# Reading a minibinder's interface, one mutation at a time

The target is an archaeal damage-control phosphatase ARMT1-like metal-binding domain-containing protein.

Target sequence: MRVHTDCVPCLMKRVLFQSRLSDGADEKGSVECSLKAFAEGFDYSKKSVDLATEVHAASYSKLGKDPYHELKVRADAVAEGFMDLAQRHVDAAEDKLRACLMVSVIGNIMDFGSTGGISSPEEFEPIFGKLMEQGLGLDHSDRIEAILDRSGTIVYMFDNCGESQLDRILIRYLRSRGKRVVGMVRGEPILNDVTMDDAIRSGLDRELDRILTTGTFYVGIDWSNVPEDLMEEIRNCDMVIAKGMANFESLSDERLPVPVAHVMRTKCKPVADSIGMPTDINVVYVRDAS

Starting binder: HSPFSLFDPFDADFSDSSPSSALRALVAEFFEVLEALAEFLRDAESADDSEESRERAEEEEDEILDRFYSVMERWDRAIDEEEERRRS

The predicted pose of the binder on its target:
Amino acid sequence: MRVHTDCVPCLMKRVLFQSRLSDGADEKGSVECSLKAFAEGFDYSKKSVDLATEVHAASYSKLGKDPYHELKVRADAVAEGFMDLAQRHVDAAEDKLRACLMVSVIGNIMDFGSTGGISSPEEFEPIFGKLMEQGLGLDHSDRIEAILDRSGTIVYMFDNCGESQLDRILIRYLRSRGKRVVGMVRGEPILNDVTMDDAIRSGLDRELDRILTTGTFYVGIDWSNVPEDLMEEIRNCDMVIAKGMANFESLSDERLPVPVAHVMRTKCKPVADSIGMPTDINVVYVRDAS
Amino acid sequence: HSPFSLFDPFDADFSDSSPSSALRALVAEFFEVLEALAEFLRDAESADDSEESRERAEEEEDEILDRFYSVMERWDRAIDEEEERRRS
């Protein structure tokens, strides 16, 4: 996906947010370096994730390693508190796969680590029930079911901490059906995305048959630098399940030898338009192998 | 487009509808800040190393940064107003 005008202030808003996460952080330096990287790197022909990576690298040069660490720890802790509720909804559902997919999309919606997001179980519970009832606005889950009937190995591409805890419900379901699930996390700390250290801390690594990294500091997946062990698993799996918009954006121009199931909420217009859907809907979108 | 801005509750202009005319004006002003910074960087490459030149460059850079913060503050207010309007 290429750089879009409407997303430009949102990138710098994220830089400003992360620059304020720690007392004593070099906010001015972070903002200044990020704006310079933005001005030097901006090009409509560039991948959106390449520009975002350049800007965030400049910001991190002033903020240090993993400015989101405490936010990620809180997000995982809060999301774990909702696991029993989410499992009860799945247990009550007739279509277990669709219910698990809905739970993982709800995890993508919720900002578990933010002070401005929904953080109370009592506040969350009625919203969770309503989102489960609304279902998927785009629903290719029957295509996932057909693939699962003949498949053995799934590559699961994680997005954010917090969200990843609710992803465990879908992963447990897949493994209960005899599937080998290989997890992919980020190679280096970037934003609130899951890294190997985050996965080990939360116990997410123990849910998986294997866990691998993207190998680099990057918003989404840097296909020029994917480690060979991860690439081998992708080539040999039966399906990729890709969580969230960063993985969608970094995959949108790529041709993979296997089907890709995108599981996300459409929060931005460029992504929604690219799949022919409105913004702010829950999506399970399957792309065929190419 | 930054995937992390999609999980920021303050990025409501991209969640439900087309941005308002106020938000679009702020996007345009943000691009003006970027162009001013790009011009500043080009000028700094050719500037001499005098104390007077360094002081002038610092003042210009601070003015550009002040403008950035002003745009982002007004952006936050516009988003808060949009969210309040949708709640009512």
């Amino acid at each position: 996906m290429r750089v879009h005008t409407d997303c430009v202030p949102c990138l710098m808003k994220r830089v400003l947010f992360q620059s304020r996460l720690s007392d004593g952080a070099d906010e001015k330096g972070s903002v200044e370096c990020s704006l310079k990287a933005f001005a030097e790197g901006f090009d409509y022909s560039k991948k959106s994730v390449d520009l975002a990576t350049e800007v965030h690298a400049a910001s991190y040069s002033k903020l240090g390693k993993d400015p989101y660490h405490e936010l990620k720890v809180r997000a995982d802790a809060v999301a774990e508190g909702f696991m029993d509720l989410a499992q009860r909804h799945v247990d009550a559902a007739e279509d277990k796969l669709r219910a698990c997919l809905m739970v993982s999309v709800i995890g993508n919606i919720m900002d578990f680590g933010s002070t401005g997001g929904i953080s109370s179980p009592e506040e969350f519970e009625p919203i969770f029930g309503k989102l489960m009832e609304q279902g998927l606005g785009l629903d290719h889950s029957d295509r996932i079911e057909a693939i699962l009937d003949r498949s053995g190995t799934i590559v699961y591409m994680f997005d954010n901490c917090g969200e990843s805890q609710l992803d465990r419900i879908l992963i447990r379901y897949l493994r209960s059906r005899g599937k080998r699930v290989v997890g992919m996390v980020r190679g280096e700390p970037i934003l609130n995305d899951v890294t190997m250290d985050d996965a080990i801390r939360s116990g997410l690594d123990r849910e998986l048959d294997r866990i691998l990294t993207t190998g680099t500091f990057y918003v989404g997946i840097d296909w020029s630098n994917v480690p060979e062990d991860l690439m081998e698993e992708i080539r040999n799996c039966d399906m990729v399940i890709a969580k969230g918009m960063a993985n969608f954006e970094s995959l949108s121009d790529e041709r993979l030898p296997v089907p890709v199931a995108h599981v996300m909420r459409t929060k931005c217009k460029p992504v929604a338009d690219s799949i022919g859907m409105p913004t702010d809907i829950n999506v399970v979108y399957v792309r065929d192998a190419s | 487009h930054s995937p992390f801005s999609l999980f920021d509750p303050f990025d409501a202009d991209f969640s439900d509808s087309s941005p308002s005319s106020a938000l679009r004006a702020l996007v345009a002003e943000f691009f003006e800040v970027l162009e001013a910074l790009a011009e500043f960087l080009r000028d700094a490459e050719s500037a001499d190393d005098s104390e007077e030149s360094r002081e002038r460059a610092e003042e210009e850079e601070d003015e550009i940064l002040d403008r950035f913060y002003s745009v982002m503050e007004r952006w936050d207010r516009a988003i808060d107003e949009e969210e309040e309007r949708r709640r009512s």

Every structure and binding outcome here is a computer prediction, not a measurement.

## The binder's N-terminal loop

Q: Is the F14L variant, mutated in the binder's N-terminal loop, worth ordering: should it bind better or worse than the starting design?

A: Neither; predicted binding is about the same. Binder F14 rests against the target's D6, C10 and C268. The smaller leucine keeps no lasting contact, and the binder shifts its position. Since giving up those contacts costs so little, the ring probably contributes little in this pose. The starting design remains the running best.

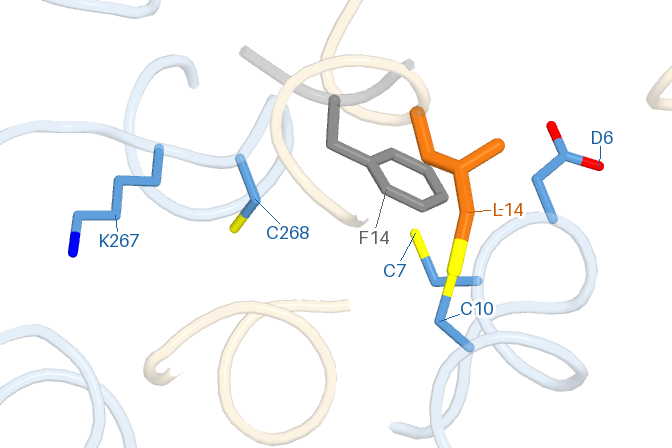
F14L is shown near target D6, C10 and C268, with the old side chain in gray, the new one in orange and target residues in blue. Here and below, any dashes link polar atoms that lie close in one sampled model; the text goes by what most predictions agree on, which may be fewer bonds.

Q: Rank S15A, next along the loop, against the running best: which binds the target more strongly?

A: Neither; they look equivalent in the prediction. Binder S15 makes a backbone hydrogen bond to target T279. With alanine, the pose moves and that bond gives way to simple packing against the same threonine. The hydrogen bond seems dispensable, and the mutation is not carried forward.

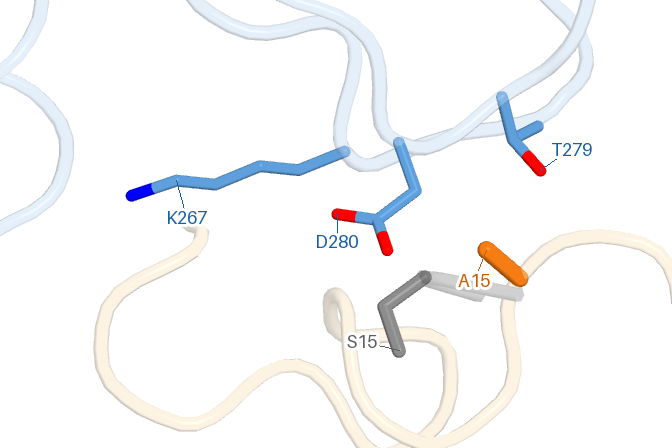
S15A is shown with target K267, T279 and D280.

## The face formed by the two helices

Q: Suppose Y69N were introduced into the binder's helix 2. What would happen to its binding?

A: It is predicted to weaken greatly. Binder Y69 does two jobs: its ring lies against target L16 and V31, and it hydrogen-bonds to E27. Asparagine can also form hydrogen bonds, but it is much shorter and offers little nonpolar surface, so it plausibly does neither job from here. This candidate cannot be placed reliably on the target, which leaves its contacts unknown. Y69 stays.

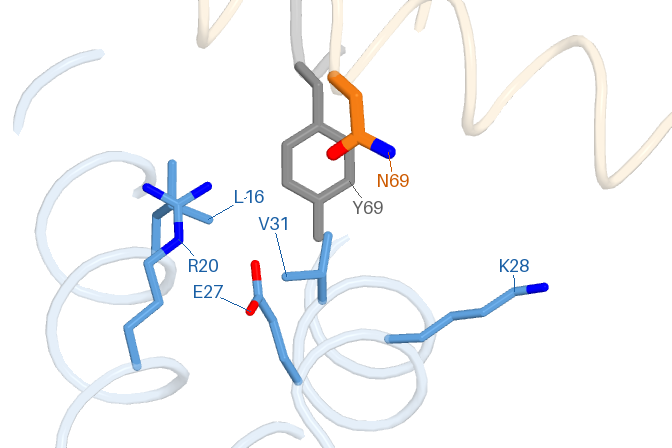
Y69N is shown with target L16, E27 and V31.

Q: Would M72P, one turn further along helix 2, tighten or loosen the grip on the target?

A: Loosen it, and by a wide predicted margin. Binder M72 lies across target K13 and L16, where a flexible, nonpolar chain suits both the leucine and the hydrocarbon stem of the lysine. Proline lacks that reach, and with no backbone NH it also disrupts helices. Either defect could be responsible, and no trustworthy pose emerges to tell them apart. The running best keeps M72.

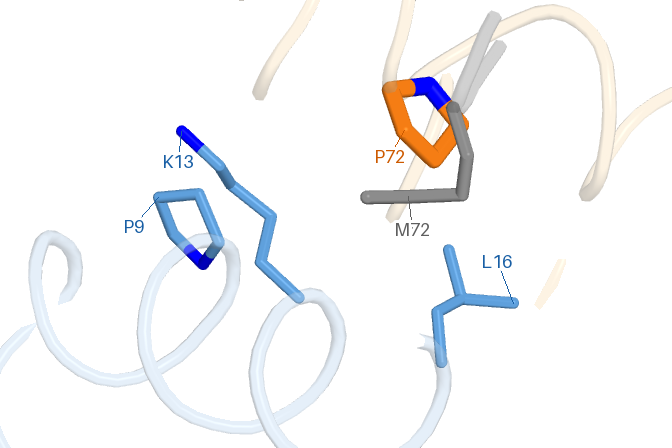
M72P is shown with target P9, K13 and L16.

Q: How would binding to the target shift if the binder took on L34A in helix 1?

A: It is predicted to strengthen greatly. Binder L34 touches target F38, and the much smaller alanine still does. What changes is how the binder sits. Its F30 and F31 now reach F38 too, while F30 leaves target P9 and F31 leaves V8. Binder L37 trades K36 for E32.

A reasonable inference is that leucine was acting as a spacer, and that trimming it lets the neighboring rings gather around F38. A smaller side chain can improve the fit of a whole helix. L34A becomes the running best.

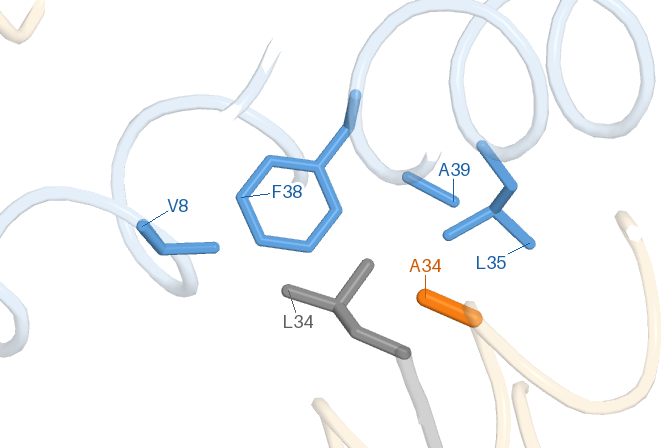
L34A is shown with target V8, L35, F38 and A39.

Q: Does M72V, in helix 2, raise, lower or preserve binding to the target?

A: It lowers predicted binding sharply. In the running best, binder M72 spans target M12, K13 and L16. Valine retains only L16, and the pose shifts. Valine is hydrophobic, but it is short and branches right beside the backbone, which also suits a helix less well. Together with the proline result, this suggests that the position needs a long side chain that is comfortable in a helix. Methionine stays.

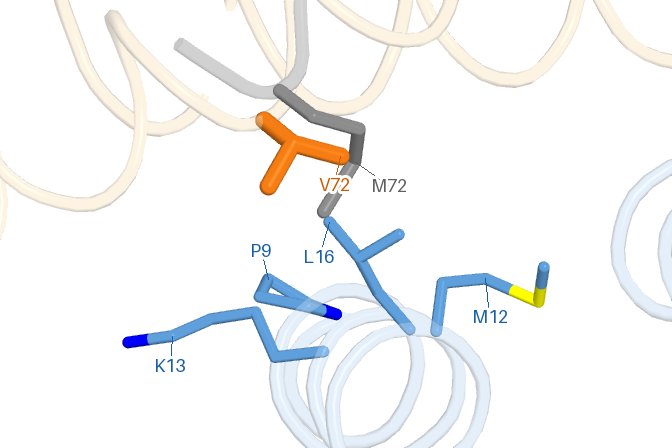
M72V is shown with target P9, M12, K13 and L16.

Q: Before ordering F30Y, in helix 1, should we expect better or worse binding than from the running best?

A: Worse; predicted binding drops steeply. Binder F30 sits among target V8, M12, L35 and F38. Tyrosine touches the same residues, though the binder moves, so the contacts alone do not explain the loss. All those neighbors are nonpolar, and the added hydroxyl may be crowded or buried without a hydrogen-bonding partner. The mutation is dropped.

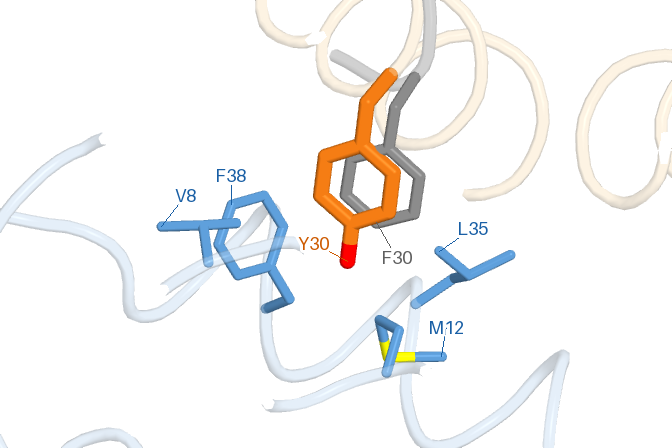
F30Y is shown with target V8, M12, L35 and F38.

Q: Between E61Y, in helix 2, and the running best, which binds more strongly?

A: The running best is predicted to bind far more strongly. Binder E61 has mixed surroundings: it now lies against target K28 and E32, forming a salt bridge with the lysine while sitting close to the glutamate's like charge. Tyrosine removes the repulsion, but it removes the salt bridge too, and it only grazes those residues in a shifted pose. The attraction and close fit apparently outweigh the unfavorable neighbor, so E61 is retained.

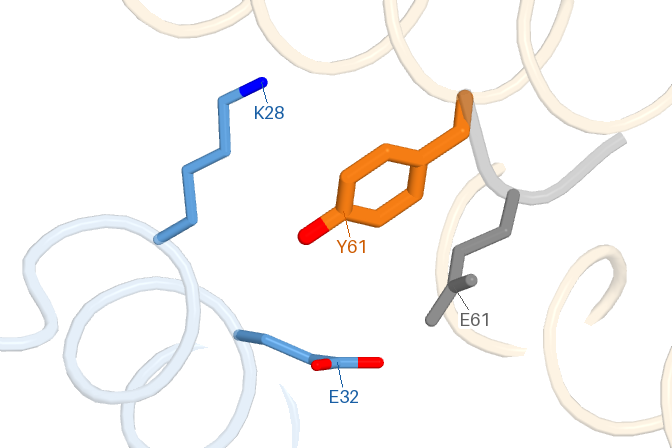
E61Y is shown with target K28 and E32.

## The loop ahead of helix 1

Q: Suppose the binder carried P19Y, in the loop leading into helix 1. What would happen to its binding?

A: It is predicted to improve. Binder P19 hardly reaches target D6. Tyrosine lies against that residue and hydrogen-bonds to its backbone, while binder F14 lets go of D6. The pose adjusts, and helix 1 benefits as well: F31 regains target V8, A38 meets K36, and R42 forms a salt bridge with E40.

A large side chain able to hydrogen-bond seems to suit this polar spot, although the gain may come partly from the more distant contacts. P19Y joins L34A in the running best.

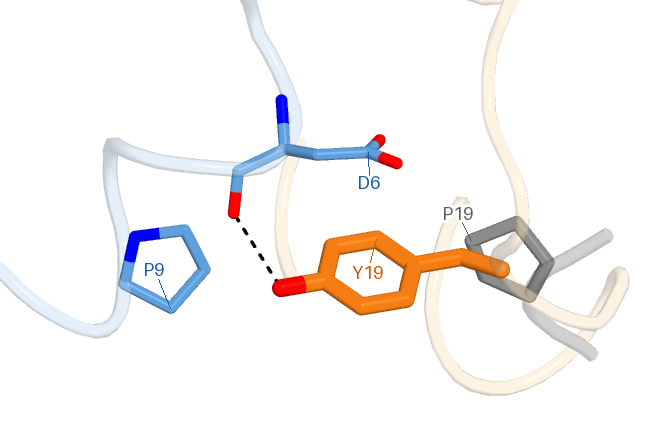
P19Y is shown with target D6 and P9.

Q: Would L6K, near the binder's N-terminus, tighten or loosen the grip?

A: Loosen it, according to the prediction. Binder L6 touched target K267 in the starting design, but it has no persistent partner in the running best, and lysine finds none either. Farther away, binder A38 loses target K36, and the salt bridge from binder R42 to target E40 disappears. Nothing at position 6 itself explains this, so any effect is presumably indirect. L6 is kept.

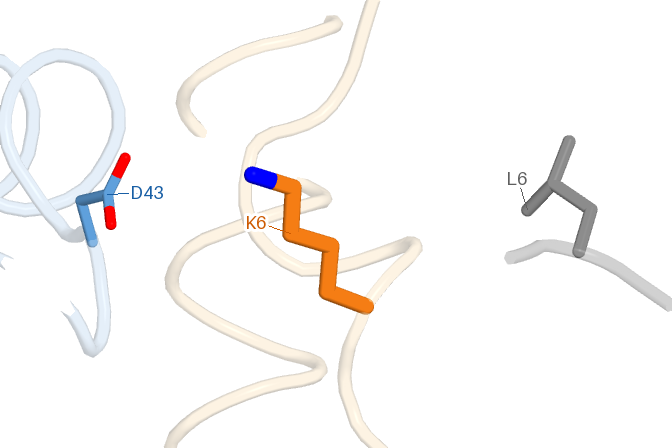
L6K is shown near target D43, with the old binder laid onto the new pose.

## Around the target's E32, L35 and K36

Q: How would binding shift if helix 1 took on L37F?

A: It is predicted to weaken. Binder L37 nestles against target E32 and L35, and phenylalanine keeps both partners. The pose moves, however, and the contacts of binder A38 with K36 and binder R42 with E40 are lost. The broader, stiffer ring may push this part of the helix away without gaining anything in return. The running best is unchanged.

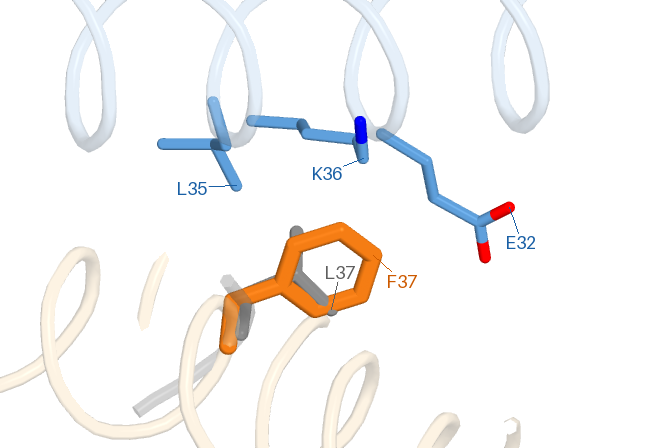
L37F is shown with target E32, L35 and K36.

Q: Does L41S, a turn further along helix 1, raise, lower or preserve binding?

A: It lowers predicted binding. Binder L41 leans on target K36. Serine still touches it, but being small and polar, it probably covers less of the lysine's hydrocarbon stem. The binder shifts, and A38 and R42 again lose their target partners. Those same contacts also vanish with the distant L6K, so they may simply be fragile, and their loss says little about serine in particular. L41 stays.

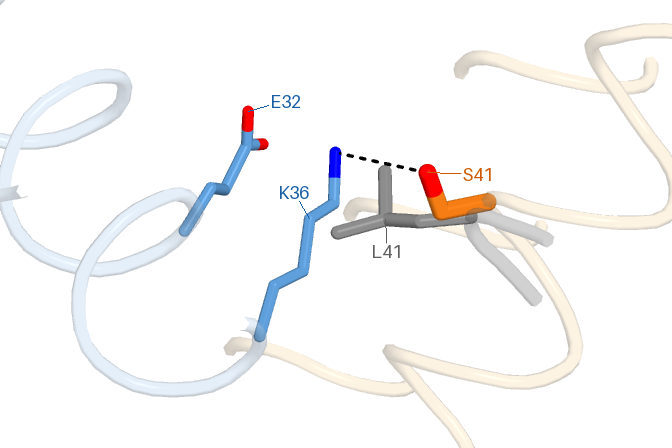
L41S is shown with target E32 and K36.

Q: If we ordered L65F, in helix 2, should we expect it to bind better or worse than the running best?

A: Much worse, by prediction. Binder L65 fits against target K28 and E32. Phenylalanine keeps E32 but leaves K28, reaching instead to V31 and L35. Those nonpolar partners sound attractive for a ring, yet the pose changes and helix 1 pays for it: binder L37 loses E32, A38 loses K36, and R42 loses E40. The ring is probably too bulky for the arrangement that leucine supports, and it is not adopted.

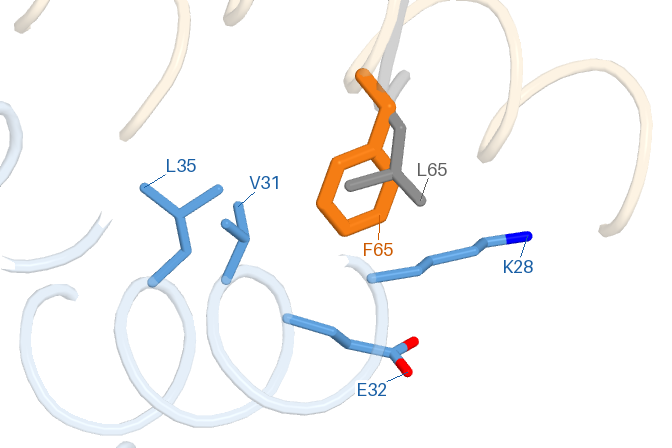
L65F is shown with target K28, V31, E32 and L35.

## Helix 1 and the N-terminal segment

Q: Rank F30M, in helix 1, against the running best: which binds more strongly?

A: The variant appears stronger in the prediction. Binder F30 contacts target V8, M12, L35 and F38, whereas methionine settles against P9 and M12. Binder A34 also picks up target L35. A slim, flexible side chain may fit this nonpolar patch with less crowding than a ring. That reading agrees with F30Y, where a slightly larger and more polar ring fared badly. F30M is carried into the running best.

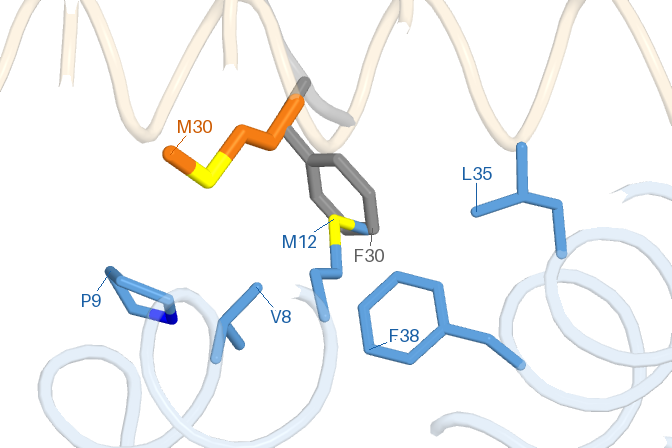
F30M is shown with target V8, P9, M12, L35 and F38.

Q: Suppose F4Q were introduced near the binder's N-terminus. What would happen to its binding?

A: Little change is predicted. Neither phenylalanine nor glutamine holds a consistent contact with the target from this loop position. Exchanging an aromatic side chain for a polar one plausibly matters little when neither takes part in the interface. The mutation is not kept.

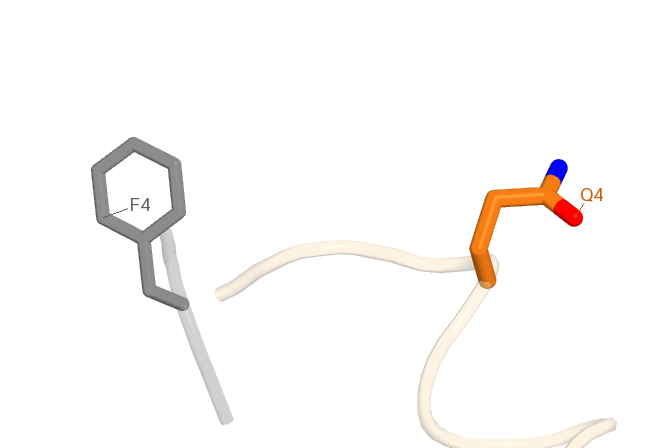
F4Q is shown with the old binder laid onto the new pose and no target residue close enough to be drawn.

## What this target wants from a binder

The best design overall is P19Y+F30M+L34A. It is predicted to bind far better than the starting design, and its interface is modelled with confidence.

Final binder: HSPFSLFDPFDADFSDSSYSSALRALVAEMFEVAEALAEFLRDAESADDSEESRERAEEEEDEILDRFYSVMERWDRAIDEEEERRRS

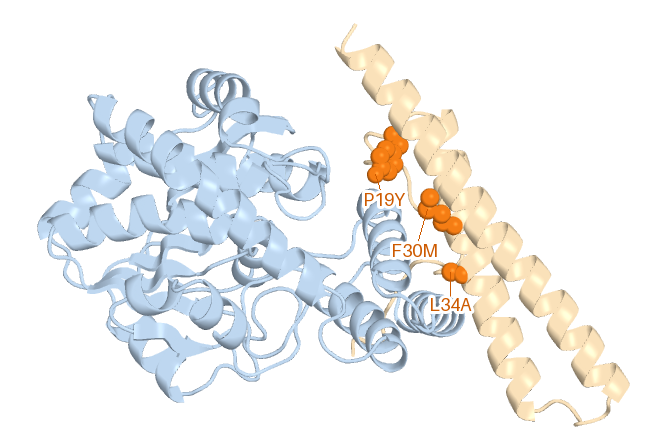
The final complex is shown with the target in pale blue, the binder in pale orange and the side chains that differ from the start as orange spheres.

The predictions favor a well-fitted nonpolar face over the target's V8, P9, M12, L16, V31, L35 and F38. On binder helix 1, that means a small alanine at 34, a flexible methionine at 30 and leucine at 37, with L41 lying against target K36. On helix 2, they favor leucine at 65, a long methionine at 72 and tyrosine at 69, which joins packing to a hydrogen bond with target E27. Binder V27, F31, F68 and W75 complete this face, though none was mutated.

Polar contacts surround it. The predictions favor glutamate at binder position 61, paired with target K28 despite the nearby E32. The modelled salt bridges from binder D62 to K28, D76 to K13 and R42 to E40 were not tested directly. In the loop, tyrosine is favored at 19, where it joins binder S17 and S18 in hydrogen-bonding to target D6. Positions 4, 14 and 15 tolerated the mutations tried, though 14 and 15 were tested before the loop took up its final contacts.

The predictions disfavor aromatic rings in place of the binder's leucines at 37 and 65, tyrosine at 30 or 61, short replacements at 41, 69 or 72, and lysine at 6. Above all, they favor side chains sized so that both helices can rest on the target together.